The target is ATP-dependent Clp protease proteolytic subunit 1, part of a barrel-shaped enzyme that degrades proteins. The site is a helix face and the extended loop beside it.

Target sequence: MSTYTIPNVIAQHPRGGERITDIYSHLLAERIVYLGTPIDSGVANALIAQLLHLESESPDQEINFYINCEGGDLPSMLAVYDTMQHIGAPVHTTCVGQAIAVGAVLLAGGAPGQRAMLPHARVVLHQPAARGQGPIPDLILQADELVRMRSEIEAILSRHTGRSPEQLREDTDRDRVFTATAALEYGLIDTVLSPRG

Starting minibinder: MEFIGETGEYRIYRFEYNGKPVYHFVDKENPKILFLLFEHEQDGNSEIDAGKFDEDGYMTLDDDMADELLEILEAVQ

A model of the two together, with the target as the first chain:
């Protein structure tokens, strides 16, 4: 874990006085969700709670989901993805550094037309992998689940990119790095954001 | 588990899982690397896949390897 201290924000309370919140809680009040870590079950549960909270407050207003993610746990990512698809509030996704593997799926799963990258961000696609230990029957179970998960990821990416699952399987057999322009051409995003003018 | 043969590169074993054969290819040069050749069902169809486990215990799938290992298996039997 980094030793970097998360900044606080000081704001005026409506009845007077000062209110101190951490920066991420302040961003959440502005409907900004920020994924800056690998995804595990704890991170996924926190993201899901934020998405559900924001929908409950304003069911039709967009949520801005910024992604700088080097990977993570497949089932945890799918839980976040399913929540993004389930809620009525459109989720706008923006990659601000990297969106690797599971992070790329979340990026591509943003609302149609509302998936973006900053100019120097990168997307990396690769086939899922699993850590397997134990006797051969246990390894077979893990392999069988990996086959199923690979097919599910390919179907999700096919839906959001318009590429066939067969093309996606070939394109992700090995690691593939996309610049923002390449990701746009591939159908992973809709816009490369330019500096504000 | 049953030894069924070897090539210059692999020792090959068979065992049964859920009533189907699973083939275990052990790399002779590095026995910590292994491949499983196994059958699974997807959408009502049977498919043959290969899983490669590396020295660190990570597994990935390799469709081209499945075909190669199946050919080796047929030649040994």
């Amino acid at each position: 874990m980094s030793t970097y201290t998360i900044p606080n924000v000081i704001a005026q309370h409506p009845r007077g006085g000062e209110r101190i919140t951490d920066i991420y809680s302040h961003l959440l009040a502005e409907r900004i969700v920020y994924l800056g870590t690998p995804i595990d079950s704890g991170v996924a549960n926190a993201l899901i709670a934020q998405l559900l909270h924001l929908e409950s407050e304003s069911p039709d207003q967009e949520i801005n989901f910024y992604i700088n993610c080097e990977g993570g746990d497949l089932p945890s990512m799918l839980a976040v993805y399913d929540t993004m698809q389930h809620i009525g509030a459109p989720v706008h996704t923006t990659c601000v550094g990297q969106a690797i593997a599971v992070g790329a799926v979340l990026l591509a799963g943003g609302a149609p037309g509302q998936r973006a990258m900053l100019p120097h961000a990168r997307v990396v696609l690769h086939q899922p992998a699993a850590r397997g230990q134990g006797p051969i029957p246990d390894l077979i179970l893990q392999a069988d689940e990996l086959v199923r998960m690979r097919s599910e990821i390919e179907a999700i990416l096919s839906r959001h990119t318009g590429r066939s699952p067969e093309q996606l399987r070939e394109d992700t057999d090995r690691d593939r790095v996309f610049t923002a322009t390449a990701a746009l051409e591939y159908g992973l995003i809709d816009t490369v954001l330019s500096p504000r003018g | 588990m049953e030894f069924i043969g070897e090539t210059g590169e692999y020792r090959i074993y068979r065992f049964e899982y859920n009533g189907k054969p699973v083939y275990h290819f052990v790399d002779k040069e590095n026995p910590k690397i292994l491949f499983l050749l196994f059958e699974h069902e997807q959408d009502g169809n049977s498919e043959i896949d290969a899983g490669k486990f590396d020295e660190d215990g990570y597994m990935t799938l390799d469709d081209d390897m499945a075909d190669e290992l199946l050919e080796i298996l047929e030649a040994v039997q």

The site's loop spans Q127 to G132 and its helix I136 to E152, with R169 and D173 nearby. Below, residues numbered up to 77 are the binder's, and higher numbers are the target's. Every verdict on binding rests on a predicted score for the interface, and the structures too are computed rather than measured.

## Design 1: L61E

Q: Binder L61 lies against target L146, V147 and R150, and its backbone hydrogen-bonds to Q127. How does L61E compare with the start?

A: It is inferior by the score, and the binder cannot be placed reliably. A negative charge may suit this partly nonpolar spot poorly.

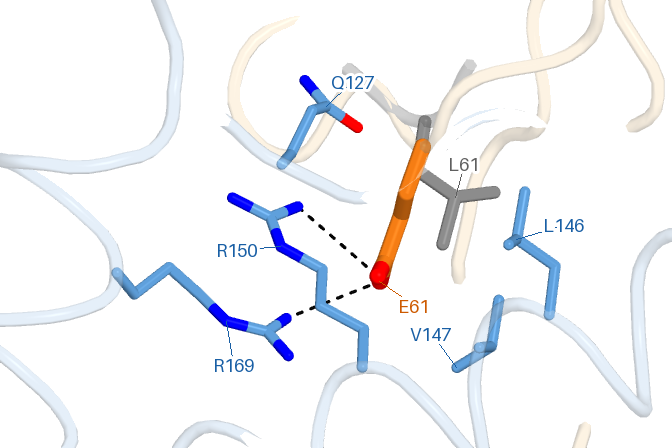
L61E beside target L146, V147 and R150, with the old side chain gray, the new one orange and target residues blue. The close-ups each come from a single predicted structure, whose polar contacts are dashed; only those that persist from model to model count as bonds in the text.

## Design 2: Y17A

Q: Y17, on the binder's second strand, covers target P137, I140 and L141. What does Y17A do?

A: The score ranks it inferior to the start, and its binding position is uncertain. Alanine is probably too short to cover this hydrophobic patch.

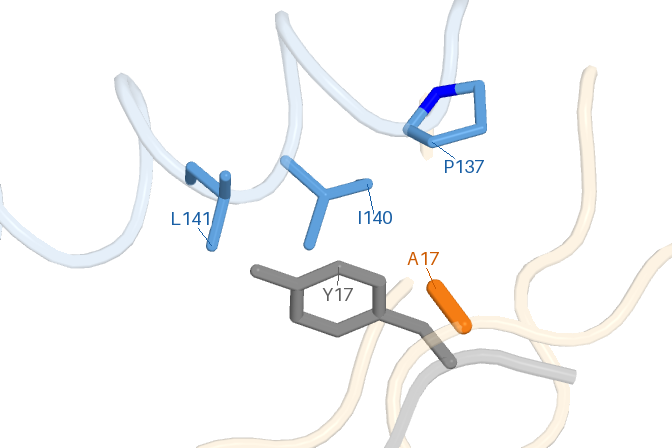
Y17A near target P137, I140 and L141.

## Design 3: G51V

Q: G51, on the seventh strand, makes no consistent target contact. Does G51V matter?

A: This design is far superior by the score and becomes the running best. V51 meets target A143, apparently filling a gap over that small side chain. Binder Y17 and F38 also reach D144, while the bond to Q127 disappears.

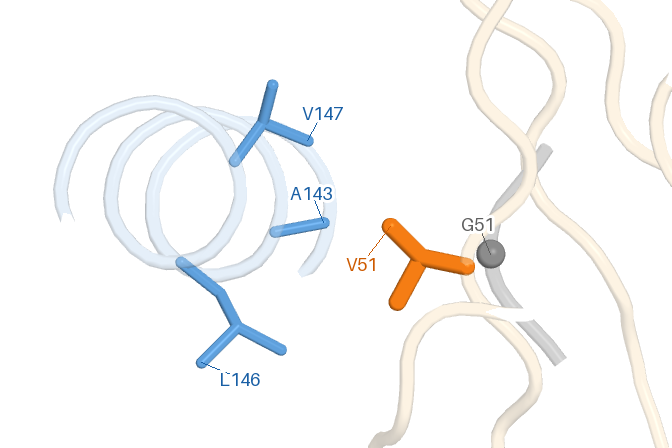
G51V facing target A143, L146 and V147.

## Design 4: M59I

Q: On the eighth strand, M59 pairs backbones with target A130 and touches Q142, A143 and L146. How does M59I fare?

A: By the score, it is far inferior. Isoleucine keeps the pairing and adds contact with R131 and G132, but loses A143. Methionine's longer, unbranched chain probably fits the helix more closely.

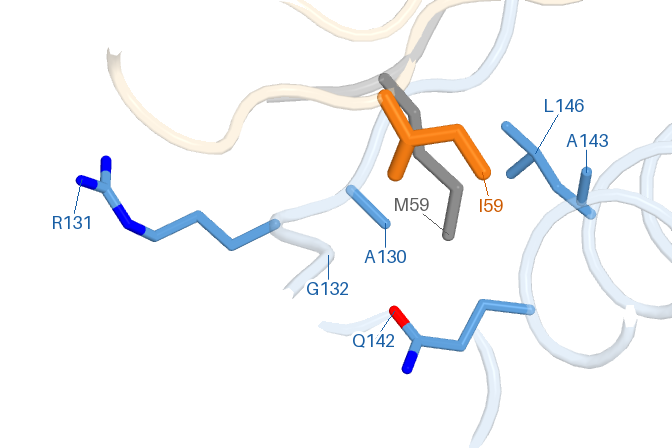
M59I among target A130, Q142, A143 and L146.

## Design 5: H40N

Q: H40, on the fifth strand, hydrogen-bonds to target D144 and rests on V147. What follows from H40N?

A: The score is about level, and H40 stays. Asparagine only grazes V147, suggesting that histidine's contacts contribute little in this design.

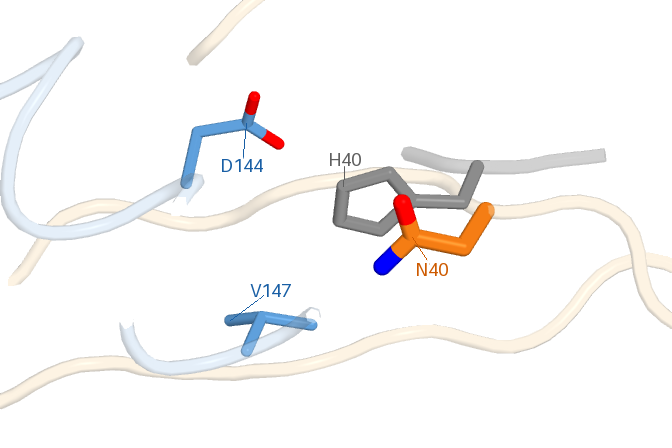
H40N beside target D144 and V147.

## Design 6: F15V

Q: The second strand's F15 lies over target I136 and I140. What happens with F15V?

A: It roughly ties the running best and is not kept. Valine retains I140, and the bond from binder L61 to Q127 returns. A smaller hydrophobic group seems sufficient.

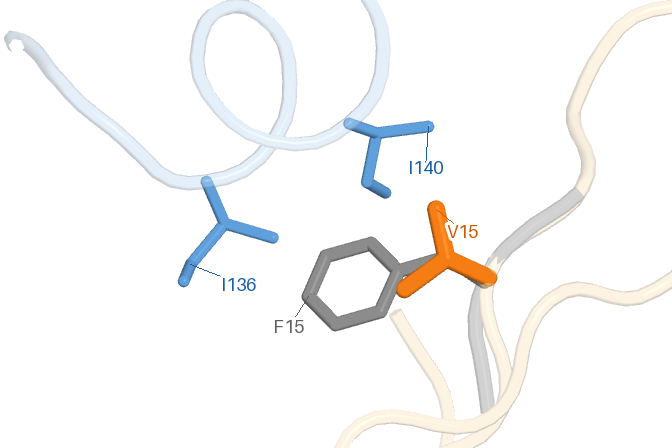
F15V with target I136 and I140.

## Design 7: F15D

Q: How does F15D, replacing the same ring over target I136 and I140, compare?

A: It proves far inferior by the score. Aspartate merely brushes I136, binder Y17 loses D144, and L36 loses I140. Since valine is tolerated, the likely cost is putting a charge against nonpolar side chains.

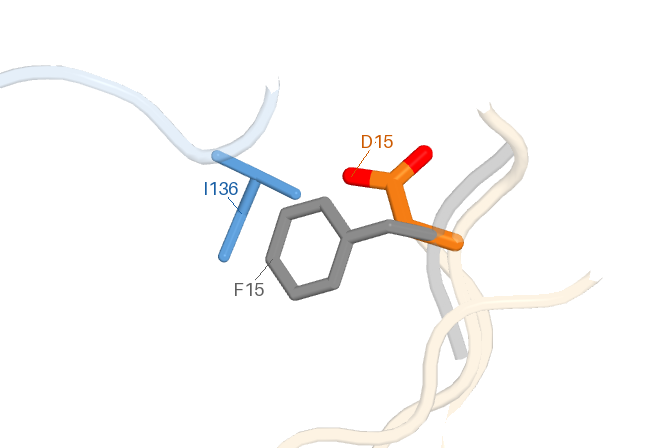
F15D near target I136, with the old binder laid onto the new pose.

## Design 8: Y17W/H24I

Q: Y17 touches target I140 and L141 and hydrogen-bonds to D144, while the third strand's H24 touches I136. What does Y17W/H24I give?

A: The pair is far inferior by the score, with no dependable model of the complex. Tryptophan is bulkier and lacks tyrosine's hydroxyl, but either change could be responsible.

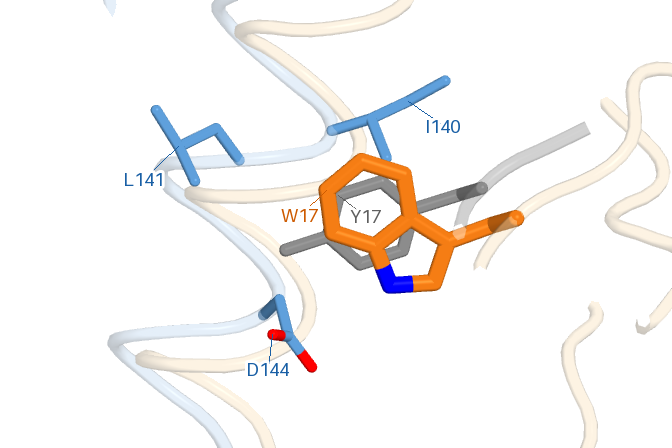
Y17W near target I140, L141 and D144, with the variant laid onto the earlier design's pose.

## Design 9: L61Q

Q: In the running best, L61 contacts target P128, L146, V147 and R150. Where does L61Q rank?

A: Superior by the score, it joins G51V in the running best. Q61 keeps V147 and R150 and restores the backbone bond to Q127. Binder H40, E41 and Q42 engage R148, although Y17 loses D144 and E47 its salt bridge to R169. Neutral but polar, glutamine may suit this mixed surface where charged glutamate does not.

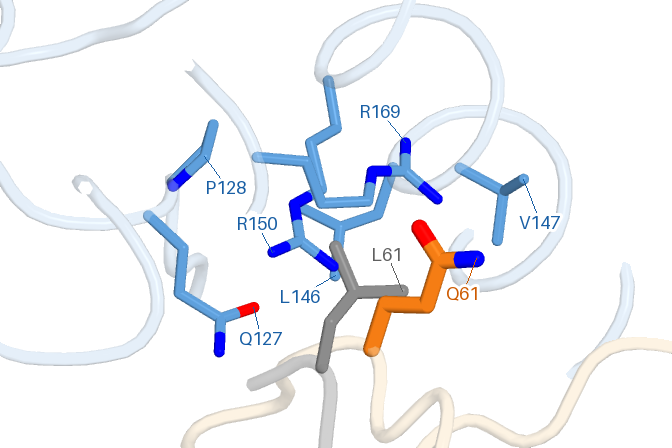
L61Q among target Q127, P128, L146, V147 and R150.

## Design 10: Y58W

Q: Y58, on the eighth strand, leans on target R131 and hydrogen-bonds to it. What is the effect of Y58W?

A: The score hardly moves, so tyrosine remains. Tryptophan spreads across A129, A130 and R131, perhaps making up for the lost hydrogen bond.

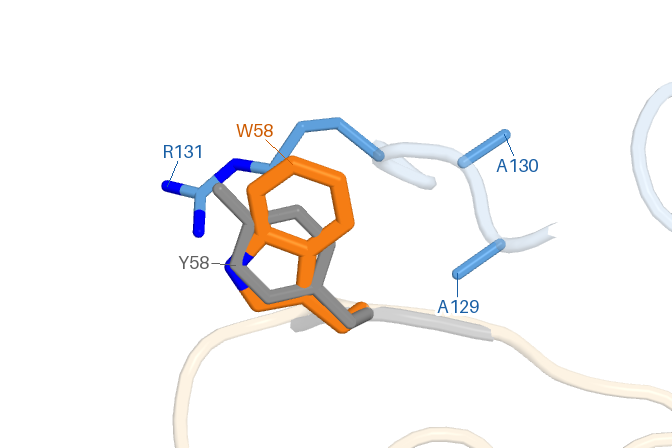
Y58W along target A129, A130 and R131.

## Design 11: Q61D

Q: Q61 touches target V147 and R150, with its backbone bonded to Q127. How does Q61D perform?

A: The result is inferior by the score, despite a new salt bridge to R150. Aspartate loses V147, and binder T60 loses A129. Together with L61E, this suggests that an acid is unwelcome here, possibly because the next binder residues are already acidic.

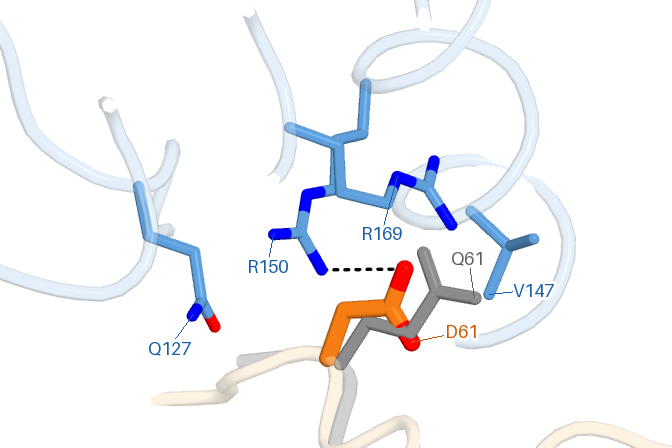
Q61D beside target Q127, V147 and R150.

## Design 12: V51I

Q: V51 sits against target A143. What comes of V51I?

A: The score puts it far inferior to the running best. Isoleucine reaches V147 as well as A143, but binder L36 loses L139, and E41 and Q42 lose their bonds to R148. The extra carbon may nudge the surfaces out of alignment.

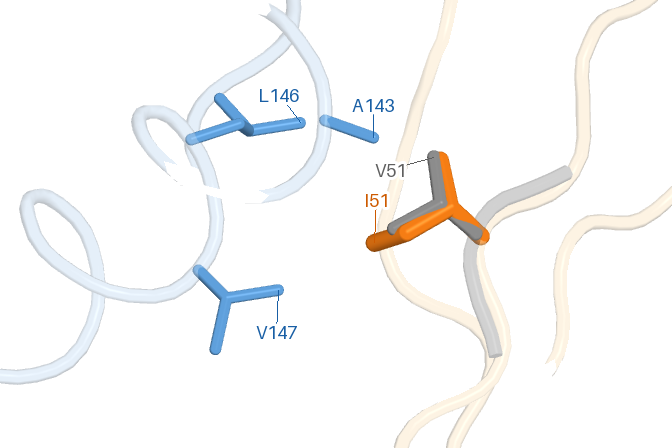
V51I facing target A143, L146 and V147.

## Design 13: V51T

Q: V51T swaps a methyl for a hydroxyl on the side chain touching target A143. How does it rank?

A: It too is far inferior by the score. Threonine still touches A143, so the contacts offer no explanation. Burying a hydroxyl without a partner is a plausible cost.

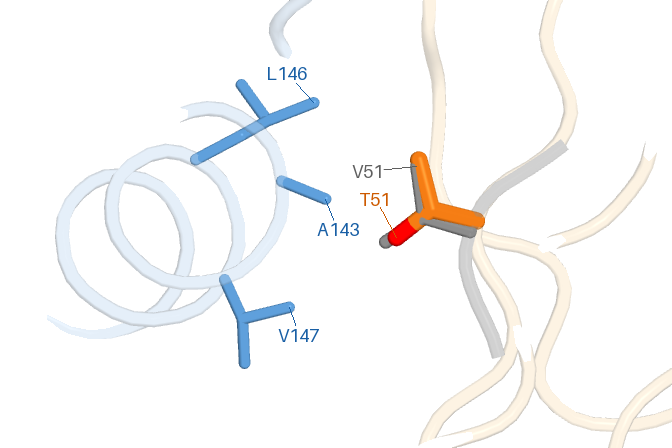
V51T opposite target A143, L146 and V147.

## Design 14: L36F/D49P

Q: The fourth strand's L36 contacts target L139 and I140, and loop residue D49 contacts V147. What does L36F/D49P do?

A: It is superior by the score, and both changes enter the running best. F36 adds I136, which binder H24 gives up, and P49 keeps V147. Y17 regains D144, and F38 reaches I140. A broader ring and an uncharged, rigid proline could each suit these nonpolar partners, but their effects cannot be separated.

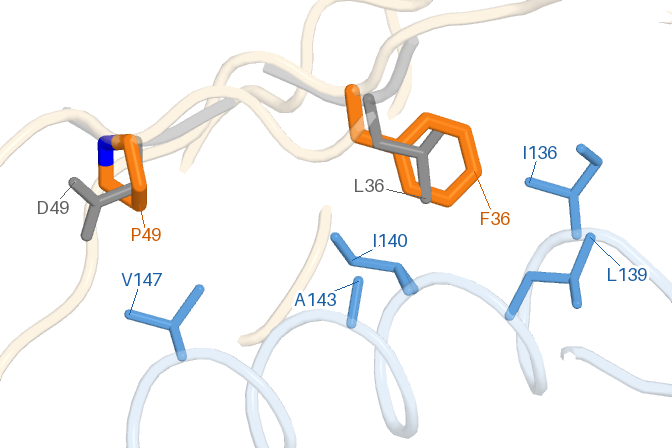
L36F/D49P along target I136, L139, I140 and V147.

## Design 15: F38N

Q: From a binder loop, F38 covers target I140, A143 and D144. What results from F38N?

A: By the score, this design is far inferior. Asparagine scarcely reaches D144, and Y17 loses its hydrogen bond there. The small polar group probably leaves a hole in the middle of the interface.

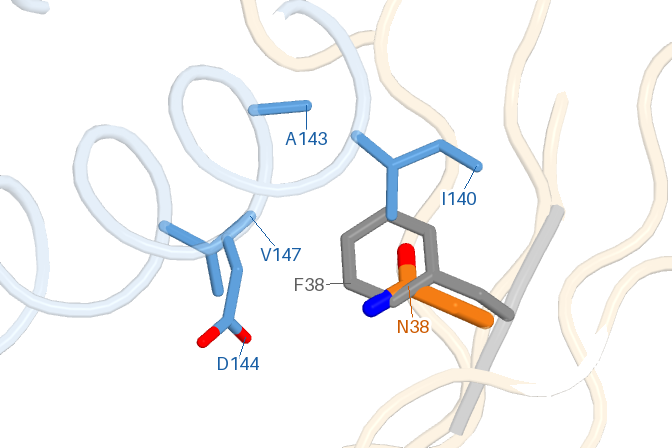
F38N near target I140, A143 and D144.

## Design 16: Q42I/Y58I

Q: Q42, on the fifth strand, touches target R148 and hydrogen-bonds to its backbone, while Y58 rests on A130 and R131. How does Q42I/Y58I fare?

A: It comes out inferior by the score. I58 keeps both loop contacts, but I42 has no lasting partner, and binder H40 loses D144, V147 and R148. That points toward Q42I, though neither change is tested alone.

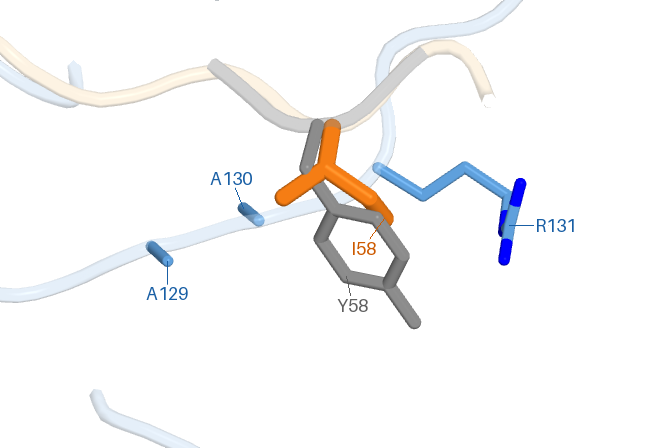
Y58I beside target A129, A130 and R131.

## What the predictions favor

The overall best is design 14, which carries L36F/D49P/G51V/L61Q. It is far superior to the start by the score, and its interface is predicted with confidence.

Final sequence: MEFIGETGEYRIYRFEYNGKPVYHFVDKENPKILFFLFEHEQDGNSEIPAVKFDEDGYMTQDDDMADELLEILEAVQ

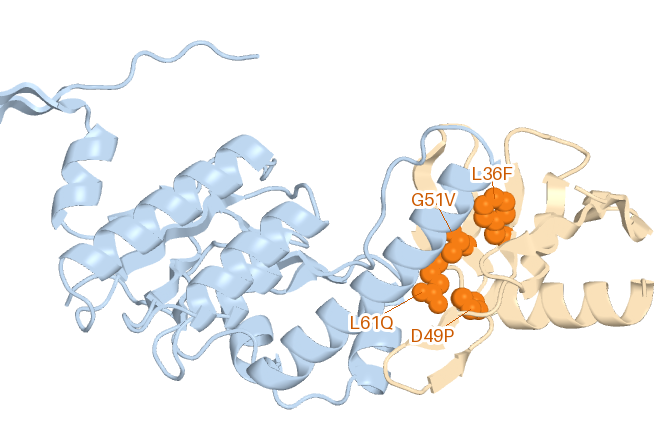
The final complex, with the target pale blue, the binder pale orange and side chains that differ from the start as orange spheres.

The predictions favor hydrophobic cover along the target helix. Binder F15, Y17, F36 and F38 surround target I140, with aromatic rings favored at 17 and 38 and valine tolerated at 15. Opposite target A143, position 51 is exacting, with valine far ahead of glycine, isoleucine and threonine. F36 and P49 are supported only as a pair.

Along the target loop, binder G57 and M59 pair backbones with G132 and A130. The models prefer methionine at 59 and neutral glutamine at 61, and accept tyrosine or tryptophan at 58. Keeping Q42 to bond with target R148 may also help.

The predictions argue against acids at binder positions 15 and 61, trimming the rings at 17 and 38, isoleucine at 59, and extra bulk or polarity at 51.